# Designing a nanobody against a bacterial DUF6922 domain-containing protein

Target: MSNNNEILQQLSKHLFWDVDISEVDVEKHVRFIVERVVTRGNLNDFKLLLKTYTKKMIAQNVVKIRSLDKKTINFLSIYFDIDKKDFRCYS

Starting nanobody, numbered sequentially: EVQLVESGGGQVETGGSLRLSCQASGSISDYLLLAWFRQRPGKEREFVATIETDNGETTYGSSVKGRFTISRDNAKSTVYLQMNSLKPEDTAVYYCYASAFIDQSWGQGTQVTVSS

Predicted starting complex, target first:
Amino acid sequence: MSNNNEILQQLSKHLFWDVDISEVDVEKHVRFIVERVVTRGNLNDFKLLLKTYTKKMIAQNVVKIRSLDKKTINFLSIYFDIDKKDFRCYS
Amino acid sequence: EVQLVESGGGQVETGGSLRLSCQASGSISDYLLLAWFRQRPGKEREFVATIETDNGETTYGSSVKGRFTISRDNAKSTVYLQMNSLKPEDTAVYYCYASAFIDQSWGQGTQVTVSS
Repeated sequence: MSNNNEILQQLSKHLFWDVDISEVDVEKHVRFIVERVVTRGNLNDFKLLLKTYTKKMIAQNVVKIRSLDKKTINFLSIYFDIDKKDFRCYS
Repeated sequence: EVQLVESGGGQVETGGSLRLSCQASGSISDYLLLAWFRQRPGKEREFVATIETDNGETTYGSSVKGRFTISRDNAKSTVYLQMNSLKPEDTAVYYCYASAFIDQSWGQGTQVTVSS
């Protein structure tokens, strides 16, 4: 419990501007955290994501994101070996 | 902004070897992923090889696995593609790629031509 929440303290503060960070749970809110880091985070935030979750878990969540720009889709496709057509937001 | 410059392309006969180099303007240890892609005549750009910077893990396209090897030299800020047992189907423009998360860069490409 407490060990999981320490990683939230290391992520960029702007990722959680609109929520009470004390209400965010690393194990319950995986998709929320993944989405914020991938859409709004920096390299250090992404590295923290990789230390927190498995590549498989991250990959399963990024394909469900409703809106990603083309550069982000290209990076995620290459890094996680995901066919671009498997992204929900791909068109 | 990072700049990538490929070199080492040229003409070689079937069965030959070439080594491509890609010089980065900054430290390659600052990236997450380094890769090579290629664009064959009349085809879309396709994946050739990747190397992850933190753990050195590599991945290859099925058509080049066993024949091509990606590597890097952090001190020289250079990534390499060793191409052995070349075939005419390997004729393409080869592109270097680097990403530091969503910040991605492509080189301008180097031509590889494999003759019969």

All structures and outcomes here are computed predictions, untested by experiment.

## Round 1: S99I and F101N

Q: What do S99I and F101N do in the binder's CDR3 loop?

A: Predicted binding is greatly reduced, and no reliable pose emerges. Ser99 lay against target Phe75, while Phe101 touched target Val38, Asn42, Leu43, Phe46 and Phe75. Small, polar asparagine probably cannot cover this mostly hydrophobic patch, though isoleucine may also crowd it. The starting design remains the incumbent, the best so far.

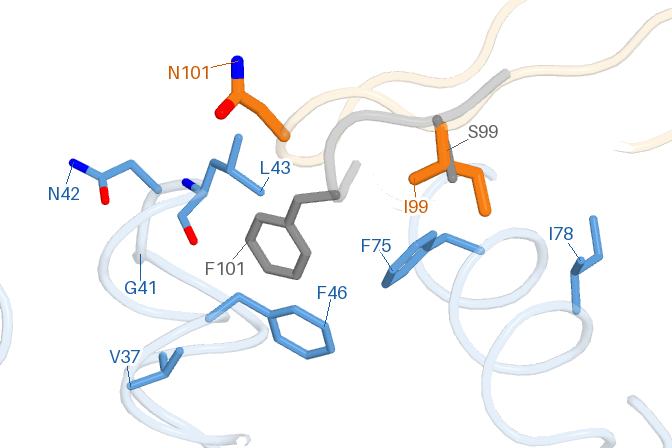
F101N and S99I overlaid on the earlier pose near target Phe46 and Phe75, with old side chains gray, new ones orange and target residues blue. Only one of the repeated predictions is pictured each time, with dashes for its possible hydrogen bonds; only those that persist from model to model count as bonds in the text.

## Round 2: E52D and I102V

Q: How does shortening two side chains, through E52D and I102V, play out?

A: Predicted binding is reduced. In CDR2, Asp52 keeps the salt bridge to target Lys55 and trades packing on target Tyr79 for a hydrogen bond. In CDR3, Val102 loses isoleucine's contact with target Thr72 and only grazes target Gly41. Either loss of packing could matter.

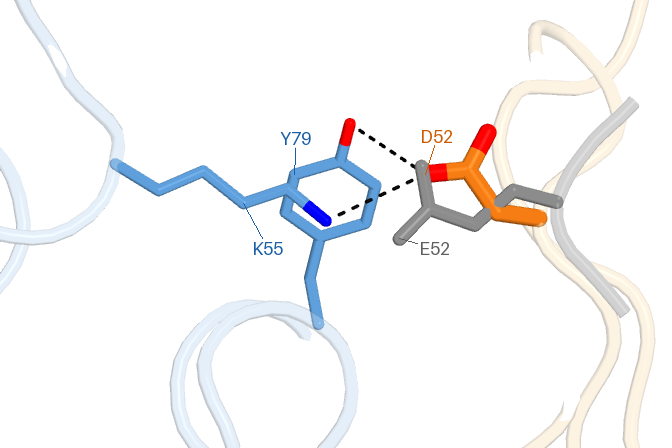
E52D beside target Lys55 and Tyr79.

## Round 3: L32R and I102P

Q: What follows from L32R in CDR1 together with I102P?

A: The pair greatly reduces predicted binding, leaving the pose uncertain. Leu32 rested on target Leu43, Phe46, Lys47 and Phe75, a largely nonpolar site that may resist arginine's charge. Proline could also distort CDR3.

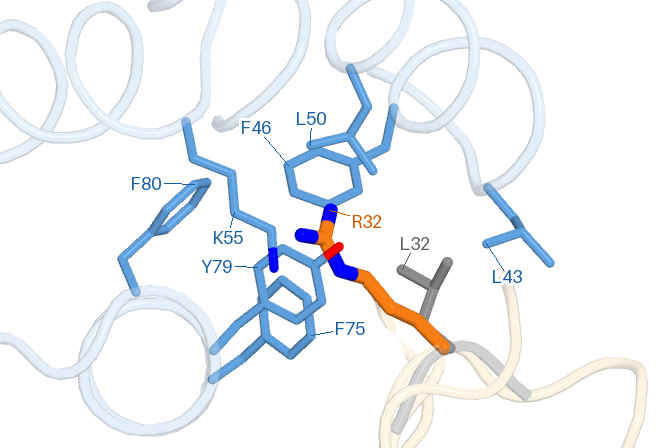
L32R overlaid on the earlier pose near target Phe46, Phe75 and Tyr79.

## Round 4: L32S and E52L

Q: Where do L32S and E52L leave the design?

A: Predicted binding is essentially unchanged, so the incumbent stays. Ser32 touches only target Phe75 and Tyr79; Leu52 still meets that tyrosine but has no salt bridge. Binder Gln104 loses its contacts, while binder Leu33, Thr50 and Asp54 gain ones with target Phe75, Ile78 and Tyr79 respectively, perhaps compensating.

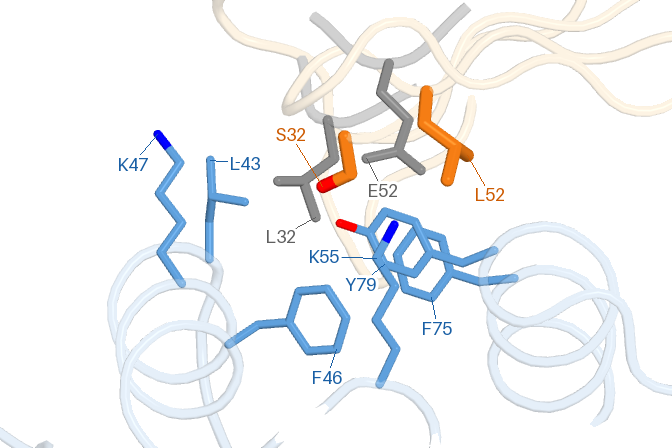
L32S and E52L with target Phe46, Lys55, Phe75 and Tyr79.

## Round 5: Y97W and F101I

Q: How do the CDR3 substitutions Y97W and F101I fare?

A: They reduce predicted binding, and the pose becomes unreliable. Tryptophan may fit poorly where Tyr97 met target Ile78, or isoleucine may cover less of the target than Phe101's flat ring.

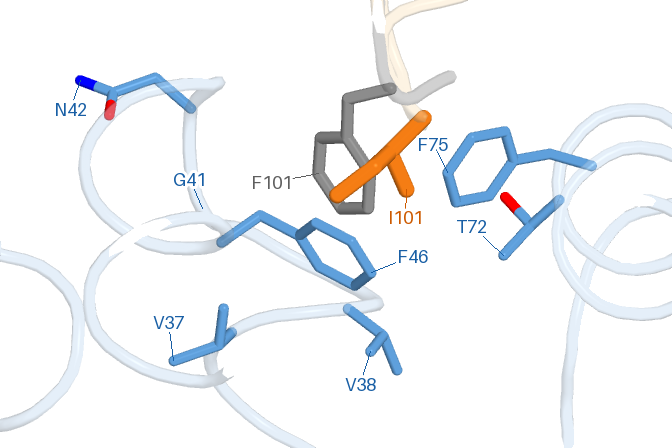
F101I near target Val38, Phe46 and Phe75.

## Round 6: Y97A and I102F

Q: What happens with Y97A and I102F?

A: Predicted binding is sharply reduced, without a dependable pose. Alanine removes the ring that lay on target Ile78, and phenylalanine adds bulk where Ile102 touched target Thr72. Either could be responsible.

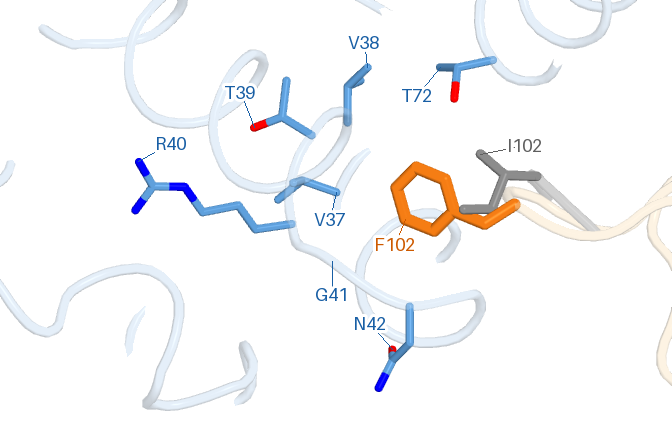
I102F near target Val38, Gly41 and Thr72.

## Round 7: D30Q and Y97L

Q: What is the effect of D30Q in CDR1 alongside Y97L?

A: A large reduction in predicted binding follows, and no pose is trustworthy. Asp30 only brushed target Leu43, so suspicion falls more on position 97, where leucine may not reproduce tyrosine's fit against target Ile78.

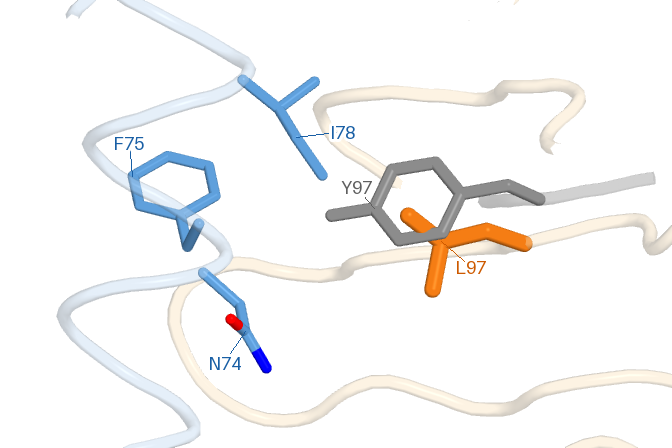
Y97L beside target Asn74, Phe75 and Ile78.

## Round 8: A100I and F101W

Q: What comes of enlarging CDR3 neighbors with A100I and F101W?

A: Predicted binding is reduced. Ile100, like alanine, hardly reaches target Leu43. Trp101 keeps phenylalanine's partners and hydrogen-bonds to the backbone of target Gly41. Binder Asp103 gains a salt bridge to target Lys71, while binder Gln104 swaps its hydrogen bond with target Asn74 for packing. These contacts do not readily explain the decline.

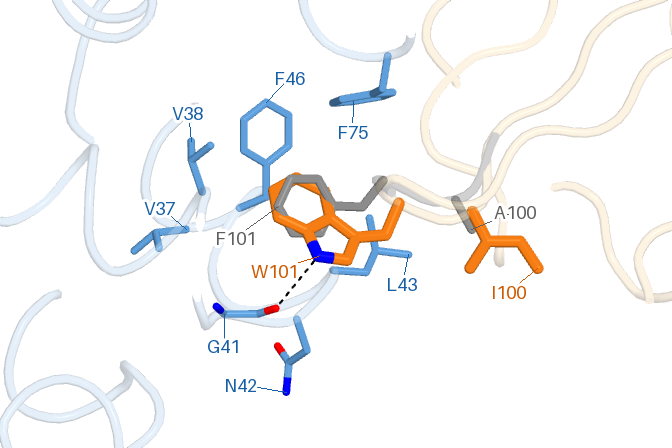
F101W and A100I near target Gly41, Leu43 and Phe46.

## Round 9: D30Y and Q104R

Q: How does the binder respond to D30Y and Q104R?

A: Its predicted binding is greatly reduced, with no settled pose. Gln104 in CDR3 hydrogen-bonded to target Asn74 and the backbone of target Lys71, and touched target Phe75. Arginine might be repelled by that lysine, though a bulky Tyr30 could also interfere.

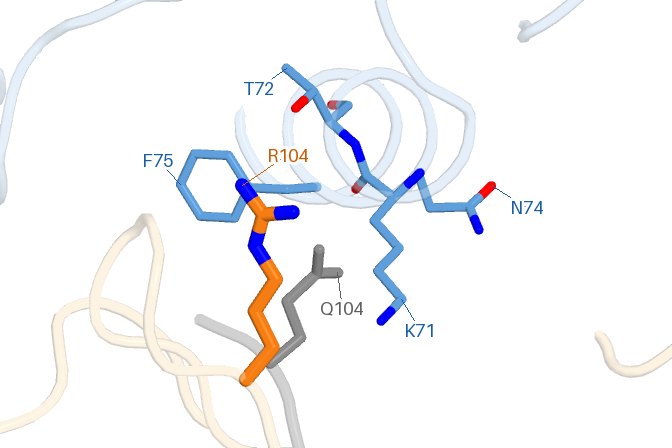
Q104R near target Lys71, Asn74 and Phe75.

## Round 10: E52D and F101L

Q: What results when E52D is paired with F101L?

A: Predicted binding is much reduced and the pose is unresolved. Asp52 permitted a pose in round 2, which points toward Leu101. Hydrophobicity alone may not replace a ring against target Phe46 and Phe75.

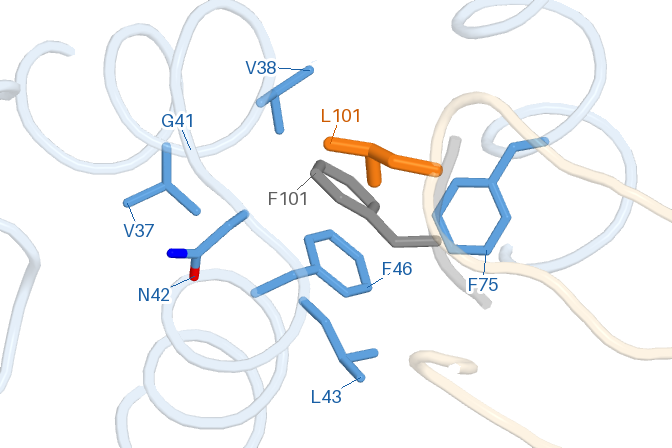
F101L near target Val38, Phe46 and Phe75.

## Round 11: Y97F and F101Y

Q: What if a hydroxyl moves between rings, through Y97F and F101Y?

A: The exchange greatly reduces predicted binding and yields no credible pose. Tyr101 may bury a polar group in the target's hydrophobic patch, or the hydroxyl of Tyr97, near target Ile78, may matter more than its packing suggests.

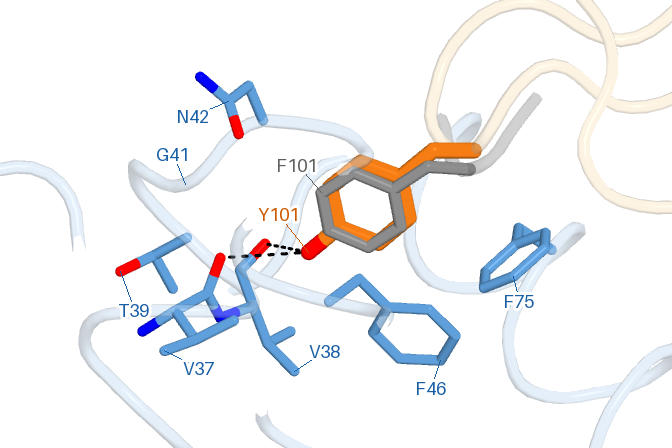
F101Y near target Val38, Phe46 and Phe75.

## Round 12: L32H and L33V

Q: How do L32H and L33V affect the design?

A: Again predicted binding is greatly reduced, and the pose is doubtful. Histidine brings a polar ring to Leu32's mostly nonpolar site, while valine shortens the CDR1 side chain that met target Ile78 and Tyr79. This round cannot separate the two.

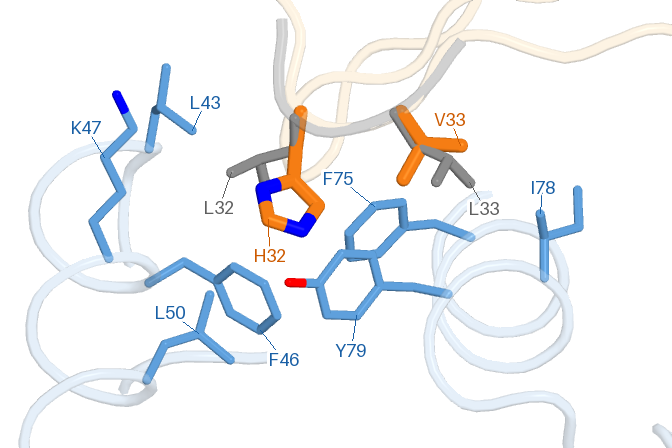
L32H and L33V overlaid on the earlier pose near target Phe46, Ile78 and Tyr79.

## Round 13: E52N and S99A

Q: What do E52N and S99A bring?

A: Predicted binding is improved, making this the new incumbent. Asn52 gives up the salt bridge and only skims target Lys55 and Tyr79. Ala99 keeps serine's contact with target Phe75, where a methyl group may suit better than a hydroxyl. Binder Leu33 and Thr50 gain packing on target Phe75 and Ile78 respectively. Binder Ile102 leaves target Thr72, and binder Gln104 shifts from target Asn74 and Phe75 toward target Lys71.

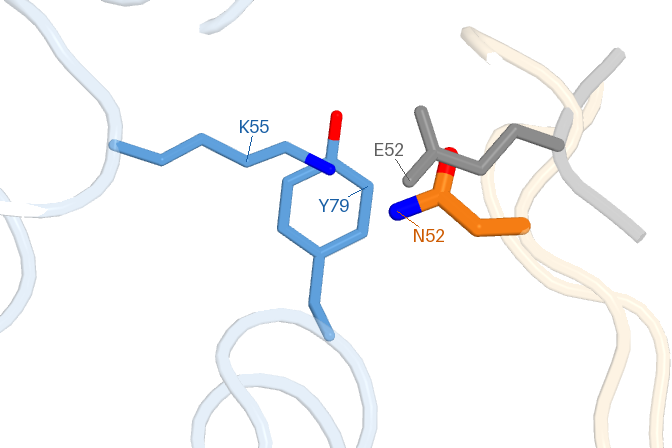
E52N beside target Lys55 and Tyr79.

## Round 14: Y97S and F101W

Q: How do Y97S and F101W compare with this incumbent?

A: They reduce predicted binding. Ser97 loses tyrosine's light contacts with target Asn74, Phe75 and Ile78. Trp101 again bonds to the backbone of target Gly41 but leaves target Val38. Binder Ile102 gains packing on target Lys71, Thr72 and Phe75, while binder Gln104 lets go of that lysine. The larger ring may displace the loop.

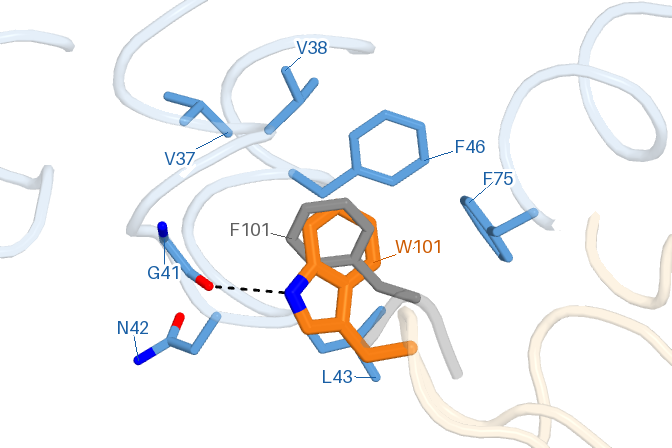
F101W near target Val38, Gly41 and Phe46.

## Round 15: D54E and I102R

Q: What changes with D54E in CDR2 and I102R?

A: Predicted binding is improved, and both substitutions join the incumbent. Glu54 preserves aspartate's hydrogen bond to target Tyr79. Where Ile102 made only glancing contacts, Arg102 lies against target Arg40 and hydrogen-bonds to the backbone of target Val37, Val38, Thr39 and Gly41. Carbonyls at a helix end often welcome a positive group, which may help here.

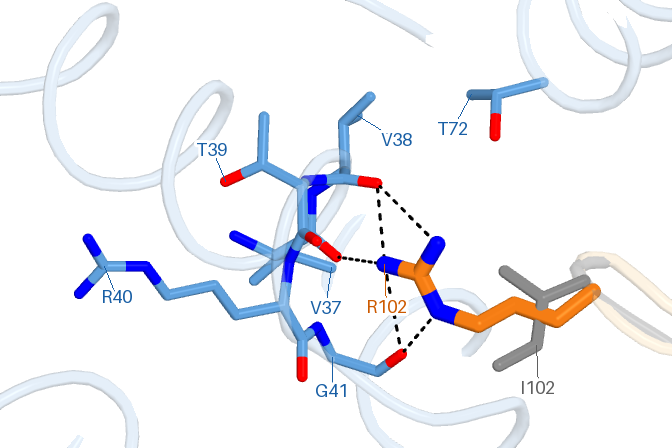
I102R with target Val37, Val38, Thr39 and Gly41.

## Round 16: L33I and R102I

Q: What happens when L33I accompanies the reversal R102I?

A: Predicted binding is about unchanged, and the incumbent stands. Ile33 matches leucine's packing on target Phe75, Ile78 and Tyr79. Ile102 loses arginine's hydrogen bonds but forms one from its own backbone to target Lys71. Arginine's network therefore seems replaceable, and Glu54 may have contributed to the previous gain.

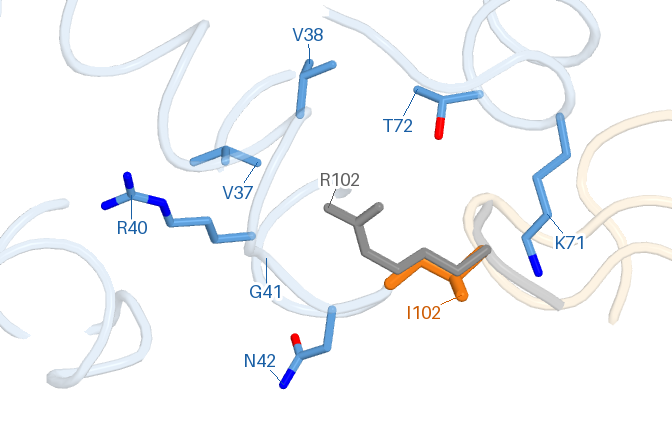
R102I near target Val38, Gly41 and Lys71.

## Round 17: L33V and R102K

Q: How do L33V and R102K perform?

A: Together they improve predicted binding and are carried forward. Val33 retains leucine's three target partners, suggesting that histidine was the greater problem in round 12. Lys102 keeps the hydrogen bond to the backbone of target Val38, adds one to target Thr72, and bonds through its own backbone to target Lys71. Binder Glu54 also gains packing on target Tyr79. Lysine's bridging of two target segments may help, though neither substitution is tested alone.

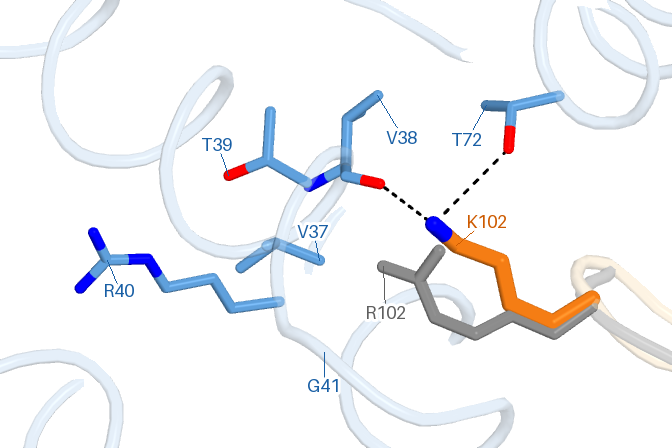
R102K near target Val38 and Thr72.

## What this target wants

The best design is the round 17 incumbent: EVQLVESGGGQVETGGSLRLSCQASGSISDYLVLAWFRQRPGKEREFVATINTENGETTYGSSVKGRFTISRDNAKSTVYLQMNSLKPEDTAVYYCYAAAFKDQSWGQGTQVTVSS

It differs from the start by L33V, E52N, D54E, S99A and I102K. Its predicted binding is greatly improved, with a confidently modelled interface.

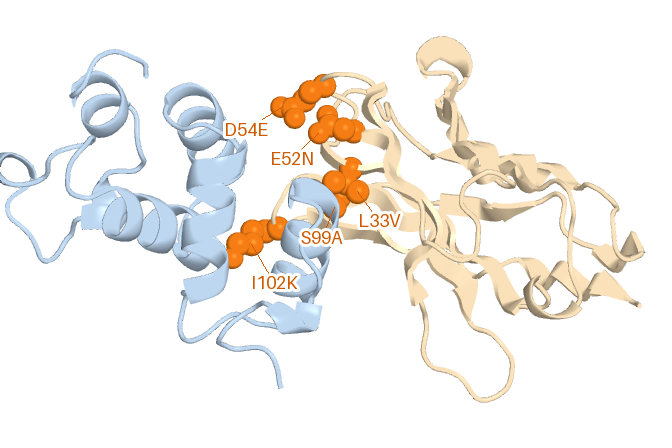
The final complex, with the target pale blue, the binder pale orange and side chains changed from the start as orange spheres.

The predictions favor a mostly hydrophobic interface around target Phe46, Phe75, Ile78 and Tyr79. Binder Phe101 appears central, and binder Tyr97 meets target Ile78 and hydrogen-bonds to target Asn74. Every variant replacing either has reduced predicted binding, although each carries two substitutions.

Around these rings, the predictions favor the binder's Leu32, an aliphatic residue at 33 and small alanines at 99 and 100, with its Phe37 and Thr50 against target Ile78. At the edges, they favor Glu54 bonding to target Tyr79, Gln104 to the backbone of target Lys71, and lysine at 102 linking target Val38 and Thr72. The salt bridge to target Lys55 appears dispensable.

With the same caution about paired substitutions, they argue against arginine or histidine at binder position 32, isoleucine at 99 or 100, proline or phenylalanine at 102, and arginine at 104.